The site on the toxin YafO poses a mixed chemical problem. Nonpolar methionine, cysteine and phenylalanine side chains lie among charges of both signs and backbone groups open to hydrogen bonding, so a binder has to cover the greasy parts without stranding polar groups away from water.

The target sequence is: MPIVTITPRYKDNGVYRKYAAKLSAALNGSSLSGYVGKFADFRNSAIARQSFIEKVHIRTPNEKPWDGETRQAVRVSDNFLVFCKHCMYDDYYQILAIITPDAHARSAALLPILADMAETYFHSLSLKELAGLDQF

The starting design, a helical minibinder of 91 residues, is: MRPVDLLTKEDIREFRKAQKVFVNYAYTGNEEEALKELKKIAPNLTPKVIEALFVFTGERGKKEYKDHEKFEKTMARFKELVEEAIEEAKQ

This is the structural model for those sequences.
């Protein structure tokens, strides 16, 4: 069962915590928020692949959510919720950043920084340390 | 208990180095680059870490890859490259 955490820098950020709950519900298949859209990877980034970094298109709080009838696969935006899957403990995920606006244009420059965050504060954690993080 | 559960923090570091090479190799198919990178880490790859890597990668691949035959071939070839890098490190 997917468990979502948040990188330390943003762990107490209310917006990040709301998106952590939405991401968890989407990954668990329990519900799909109207603010959560298409899942995708960063196919042209070796750095993202090596750190298991993915993205999901989102609508920000100030934007109108997608209609419930809009299929997830076509819910595209220029705002990314960027997260990673743990390198060993498959149930664990961590939100690294919300990139908005202009997420497509900004991602390449940010990915090295996000990968370092993922390696330092997530992939290096034991299962005991992961269990101590705030979970969504 | 999975083999990855037996790894120390130092073992996990070496596991991650090899895992990054696999992930890139699985995407690119570049054996020469994979072998080059594996040779850099081979002196520190213990049998314990290698077993954990292969068991874990096989298990995750069964869950994530739709083309299981291609994945199994990629995994088998990667294992050969790891073994080659380790053997060359002994010489």
């Amino acid at each position: 069962m997917p468990i979502v955490t948040i990188t330390p820098r943003y762990k107490d950020n209310g917006v990040y915590r709301k998106y952590a709950a939405k991401l968890s519900a989407a990954l668990n298949g329990s519900s799909l928020s109207g603010y959560v859209g298409k899942f995708a990877d960063f196919r042209n980034s070796a750095i993202a692949r090596q750190s298991f970094i993915e993205k999901v298109h989102i609508r920000t709080p100030n934007e109108k959510p997608w209609d419930g009838e809009t299929r997830q696969a076509v819910r595209v935006s220029d705002n990314f919720l960027v997260f990673c899957k743990h390198c060993m403990y498959d149930d664990y995920y961590q939100i690294l950043a919300i990139i908005t606006p202009d997420a497509h244009a900004r991602s390449a420059a940010l990915l090295p920084i996000l990968a370092d965050m993922a390696e330092t504060y997530f992939h290096s954690l034991s299962l005991k340390e992961l269990a101590g993080l705030d979970q969504f | 208990m999975r083999p990855v559960d037996l790894l120390t923090k130092e073992d996990i570091r070496e596991f991650r180095k090899a895992q990054k090479v696999f992930v890139n190799y699985a995407y690119t198919g570049n054996e020469e680059e994979a072998l080059k990178e594996l040779k850099k880490i081979a002196p520190n790859l213990t049998p314990k870490v290698i077993e954990a890597l292969f068991v874990f990668t096989g298990e995750r691949g069964k869950k994530e890859y739709k083309d299981h035959e291609k994945f199994e071939k990629t995994m088998a070839r990667f294992k050969e490259l790891v073994e080659e890098a380790i053997e060359e490190a002994k010489q």

All structures and binding changes here are computed, and none is measured. Each design edits the best binder so far, called the parent. Wherever a contact is described, the binder's residue comes first and its partners belong to the target.

The first design combines K9F and Y27D in helix 1 with R60Y in helix 3. In the parent, Lys9 hydrogen-bonds to the target's Ser124 backbone and pairs with Glu129, while Tyr27 bonds to the Arg43 backbone and lies against Arg49. Binder Arg60 rests on Lys85 and Cys87, bonds to the His86 backbone and pairs with Asp90. Taken together, the edits are predicted to disfavor binding strongly. No reliable pose emerges, perhaps because so many polar links go at once.

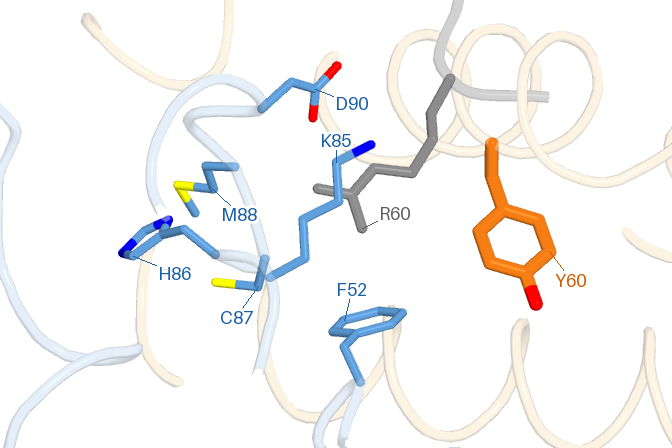
R60Y is laid onto the parent's pose, with the old side chain gray, the new one orange, and target residues including Lys85, His86 and Asp90 blue. Each close-up shows one of several predicted models, with close polar atoms joined by dashes; only those that persist from model to model count as bonds in the text.

Next come R16Y in helix 1 and F56W in helix 3. Arg16 bonds to the target's Gln50 backbone, touches Cys87 and forms a salt bridge with Glu119; Phe56 covers Cys87, Met88 and Asp90. When the pair is modeled, the complex is greatly destabilized. Tyr16 hydrogen-bonds to Gln50, Ser51 and Glu119 but offers no charge, and Trp56 turns to Phe52. Binder Lys9 and Arg60 lose their backbone bonds, and Arg60 its salt bridge, suggesting that the bulky rings shift the fit.

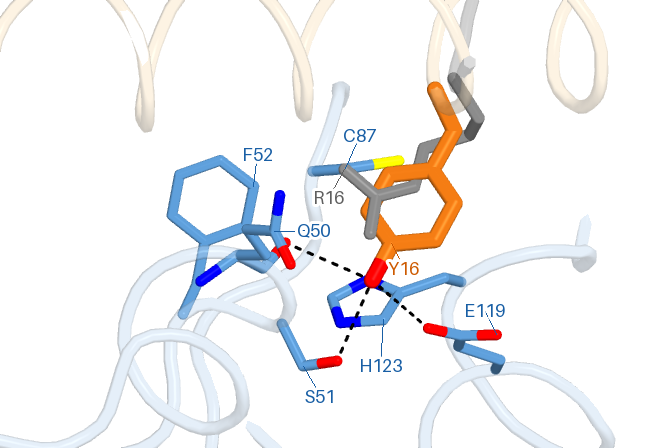
R16Y is shown with target Gln50, Ser51, Glu119 and His123.

R16N, Y27D and F56G replace the binder's partners for target Glu119, Arg49 and Met88, respectively. For this variant, the interface is predicted to bind far worse. The binder cannot be placed with confidence, and the smaller side chains probably give up too much contact surface.

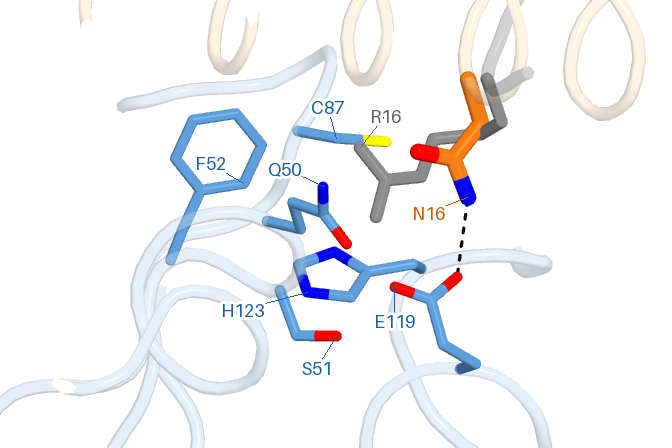
R16N is shown with target Gln50, Cys87 and Glu119.

Q19F and N24V in helix 1 accompany R60D. Gln19 lies against target Phe52 and bonds to the Cys87 backbone, Asn24 bonds to Arg49, and Arg60 pairs with Asp90. The changes seem to hurt predicted binding badly, leaving no dependable pose. The nonpolar replacements cannot make side-chain hydrogen bonds, and Asp60 may repel target Asp90.

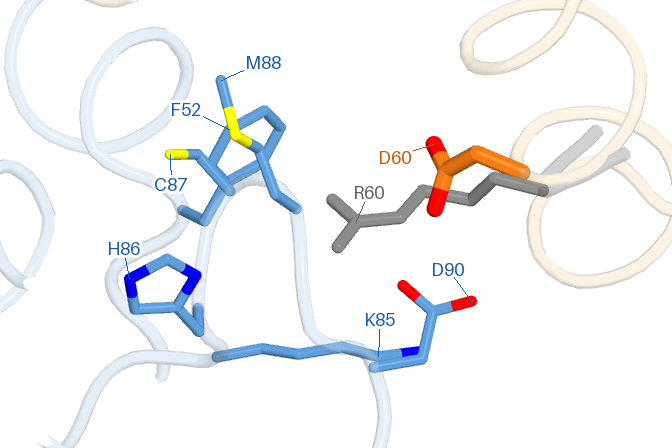
R60D is laid onto the parent's pose beside target Lys85, His86 and Asp90.

I12Y and K20N both fall in helix 1, where Ile12 touches target Met88 and Lys20 meets Gln50 and pairs with Glu119. Predicted binding under these edits is severely impaired. The pose is uncertain, so crowding by the tyrosine and loss of the charge pair are only possible explanations.

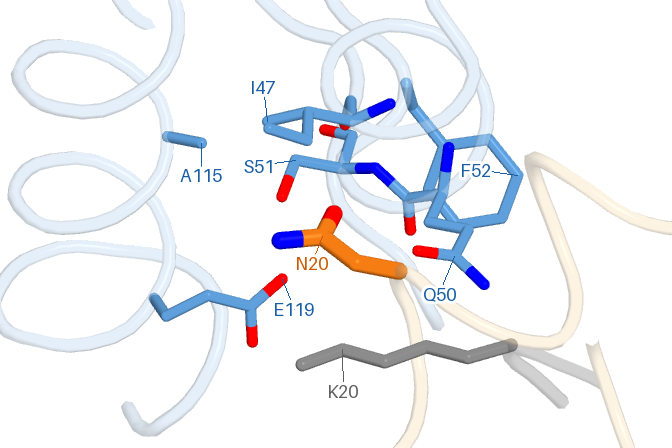
K20N is laid onto the parent's pose beside target Gln50 and Glu119.

D5V alters an N-terminal loop residue that grazes target Tyr89, and Q19R replaces the glutamine that meets target Phe52 and Cys87. The binder's computed hold becomes much looser, with no trustworthy pose. A long, charged arginine may fit poorly where a neutral amide reaches the target backbone.

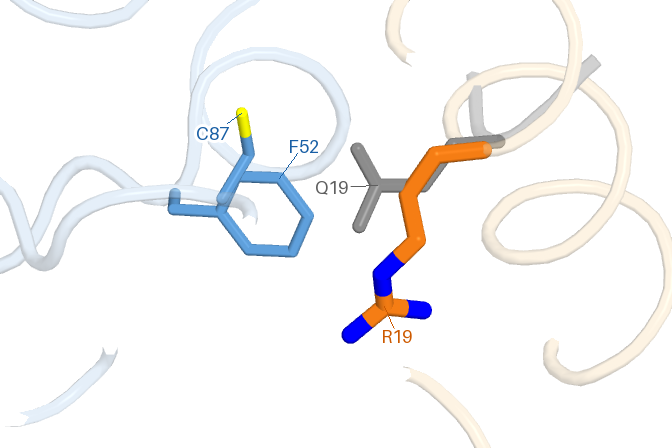
Q19R is shown with target Phe52 and Cys87.

D11E in helix 1 and E84Q in helix 4 change residues that have no lasting contact with the target. As a pair, they appear to favor binding in the model. Neither new residue engages the target, although binder Arg2 gains a hydrogen bond to the Met88 backbone. The contacts do not explain how the edits bring this about. Both are carried forward in the new parent.

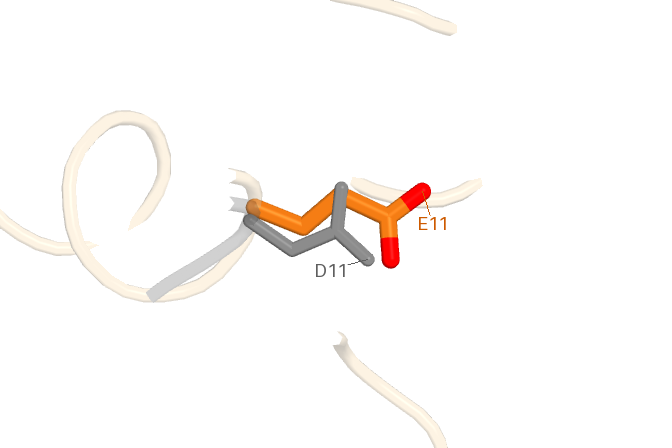
D11E is shown with no target residue near enough to draw.

Y27Q and R60L replace the ring lying on target Arg49 and the arginine linked to target His86 and Asp90. When they are modeled, the complex is greatly destabilized and has no well-defined pose. Leucine can make none of arginine's polar bonds, and glutamine probably offers less packing surface than tyrosine.

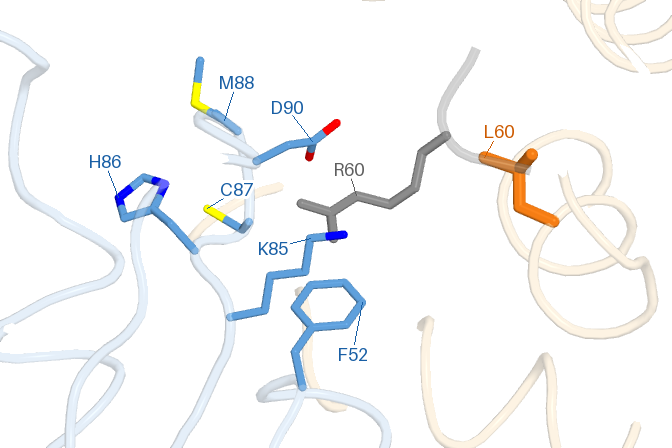
R60L is laid onto the parent's pose beside target Lys85, His86 and Asp90.

R16V comes with V23D in helix 1. Arg16 pairs with target Glu119, and Val23 sits against Arg49 and Phe52. This variant is expected to bind far worse. No convincing pose is found; plausible costs are the lost salt bridge and a carboxylate pressed against an aromatic ring.

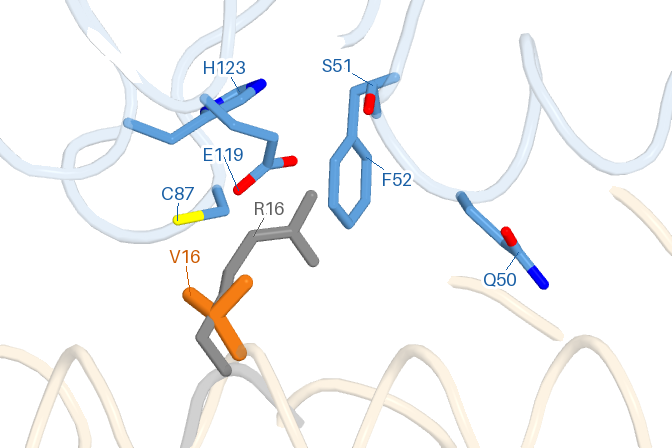
R16V is shown with target Gln50, Cys87 and Glu119.

R60H and K63Y change the helix 3 residues that form salt bridges with target Asp90. The combination seems to hurt modeled binding greatly. The binder's placement is unclear, but tyrosine and a mostly neutral histidine would likely leave that aspartate without a countercharge.

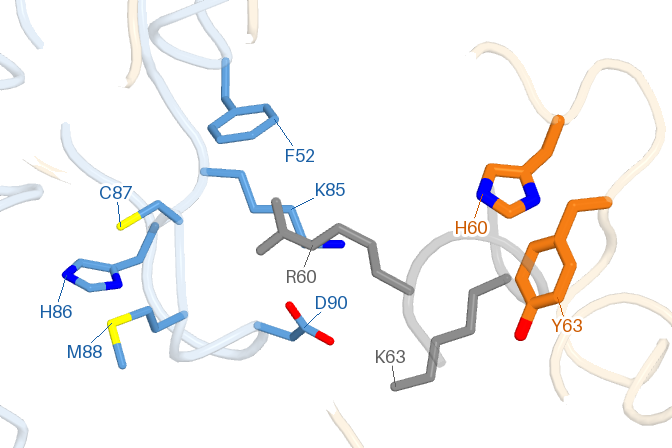
R60H and K63Y are laid onto the parent's pose beside target Lys85, His86 and Asp90.

R2I in the N-terminal loop and F15Y in helix 1 both concern target Met88: Arg2 bonds to its backbone and Phe15 rests against it. Computed binding under these edits is severely impaired. Ile2 disengages, while Tyr15 keeps Met88 and adds a bond to the Cys87 backbone. Binder Lys20 loses Gln50, so accommodating the hydroxyl may displace helix 1, though the lost loop bond could matter too.

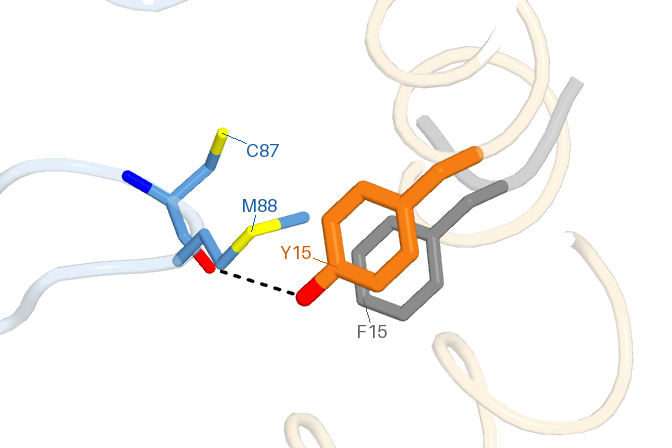
F15Y is shown with target Cys87 and Met88.

V4F enlarges a loop residue touching target Met88, and K9S shortens the lysine that reaches target Ser124 and Glu129. The predicted hold is looser. Phe4 spreads across His86, Cys87, Met88 and Tyr89, but Ser9 finds no steady partner. Binder Ile12 also loses Met88, and Arg60 its bridge to Asp90. The added packing apparently fails to repay these losses.

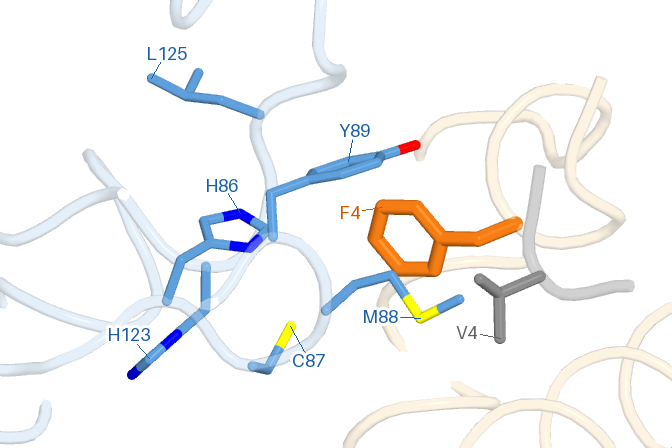
V4F is shown with target His86, Cys87, Met88 and Tyr89.

A18M in helix 1 and E32K in helix 2 are joined by F56N. Ala18 and Glu32 make no regular target contact, while Phe56 lies on Cys87 and Met88. Taken together, the edits are predicted to favor binding. Met18 and Lys32 stay off the interface, and Asn56 hydrogen-bonds to the Cys87 backbone. Binder Arg60 now does so too, while giving up its Asp90 salt bridge, and Val4 and Asp5 engage Tyr89. Satisfying the target backbone may explain the gain, though no edit is tested alone. This design becomes the parent.

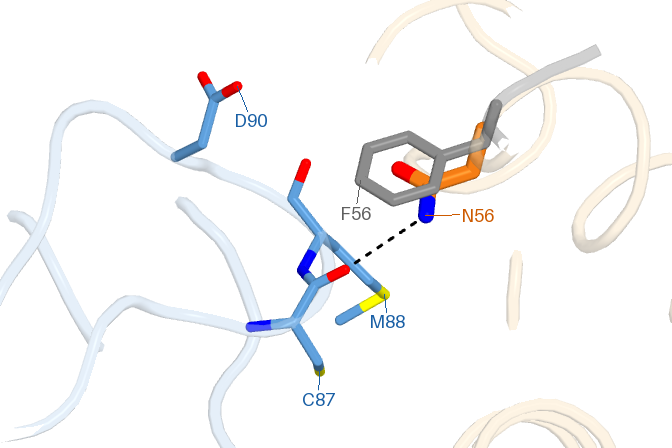
F56N is shown with target Cys87, Met88 and Asp90.

R2V replaces the arginine bonded to the target's Met88 backbone, and I12S the isoleucine lying against target Met88 and Ser124. When these edits are modeled, the complex is destabilized. Val2 has no stable contact, Ser12 only brushes Met88, and Asn56 moves its backbone bond from Cys87 to Met88. Thinner cover over the methionine is a likely cost.

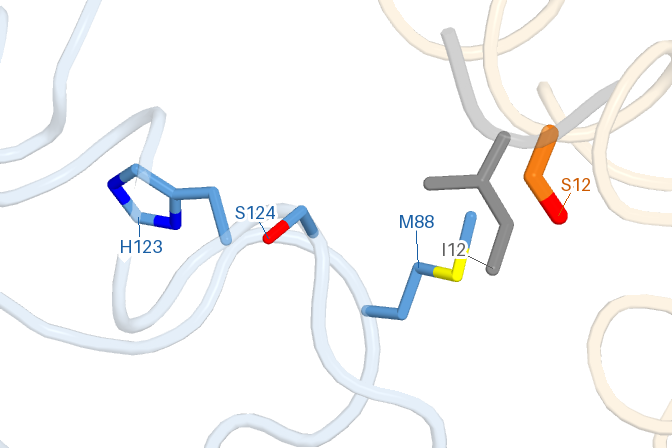
I12S is shown with target Met88, His123 and Ser124.

Another design combines D5V, F15M and N24Q. Asp5 hydrogen-bonds to target Tyr89, Phe15 touches Met88, and Asn24 now just skims Ala46 and Gln50. The resulting interface is predicted to bind far worse. Val5 bonds to Tyr89 through its own backbone, Met15 meets Cys87 and Met88, and Gln24 remains marginal. Binder Arg2, Val4 and Ile12 lose their Met88 contacts as Leu7 moves in, which suggests an unfavorable rearrangement of the N-terminal region.

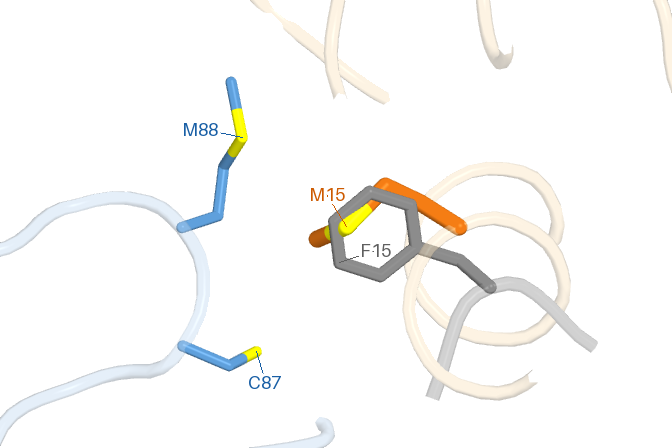
F15M is shown with target Cys87 and Met88.

D5F, Q19W and R60N each replace a hydrogen-bonding residue: Asp5 reaches target Tyr89, Gln19 the Cys87 backbone, and Arg60 the His86 and Cys87 backbone. In the model, the changes seem to hurt badly. No credible pose results, possibly because the rings are too bulky and asparagine too short to keep those bonds.

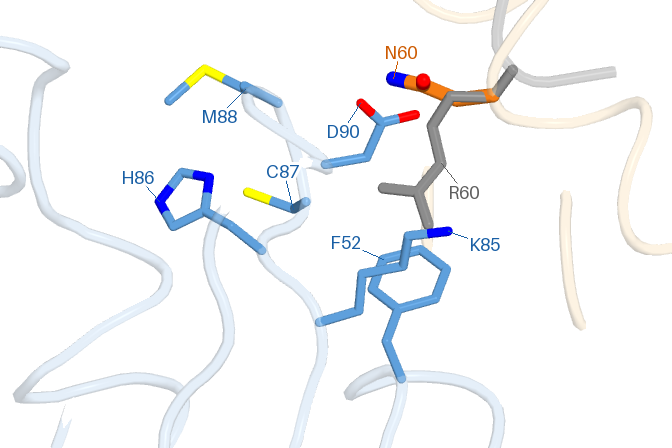
R60N is laid onto the parent's pose beside target Lys85, His86 and Cys87.

K9T, Y27W and N56L span the interface. Lys9 engages target Ser124 and Glu129, Tyr27 lies on Arg49, and Asn56 bonds to the Cys87 backbone. Predicted binding under these edits is impaired. Trp27 still rests on Arg49, but Thr9 loses touch with the target and Leu56 exchanges the hydrogen bond for packing against Met88. The missing polar links are the likeliest cause.

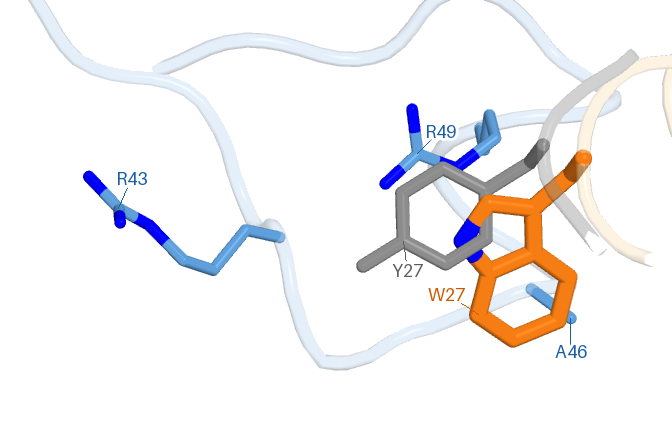
Y27W is shown with target Arg43, Ala46 and Arg49.

The best design overall carries D11E, A18M, E32K, F56N and E84Q. It is predicted to bind far better than the start, and its interface is modeled with confidence.

Its sequence is: MRPVDLLTKEEIREFRKMQKVFVNYAYTGNEKEALKELKKIAPNLTPKVIEALFVNTGERGKKEYKDHEKFEKTMARFKELVEQAIEEAKQ

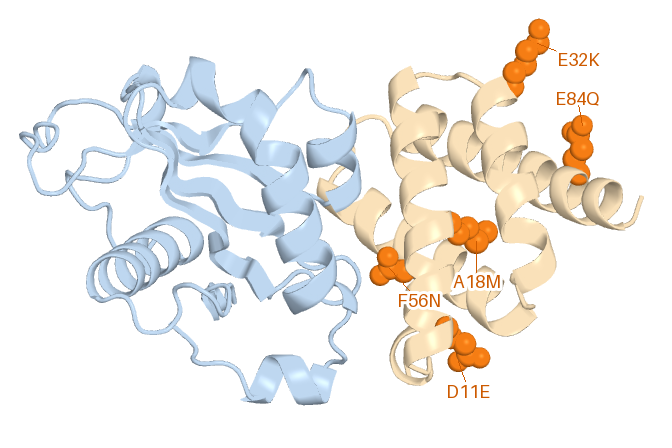
The final complex is shown with the target pale blue, the binder pale orange and the side chains that differ from the start as orange spheres.

The predictions favor a binder that surrounds target Met88 with nonpolar side chains and hydrogen-bonds to the backbone from target His86 to Met88. Binder Val4, Ile12 and Phe15 supply the packing, while Arg2, Gln19, Asn56 and Arg60 supply the bonds and Asp5 reaches neighboring target Tyr89. At binder position 56, a small amide appears to suit the site. Farther along helix 1, a compact nonpolar Val23 and an aromatic Tyr27 cover target Arg49, with the valine also meeting target Phe52.

Around this center, the predictions favor long, charged side chains: binder Lys9 for target Glu129, Arg16 and Lys20 for Glu119, Lys63 for Asp90, and Glu64 for Lys85. They disfavor designs that remove those positive charges, replace Arg60, put larger residues at binder position 19, or place aspartate at binder positions 23 or 27. Extra aromatic contact does not rescue the designs that lose polar links. Because every edit is made alongside others, these preferences for individual positions remain inferences.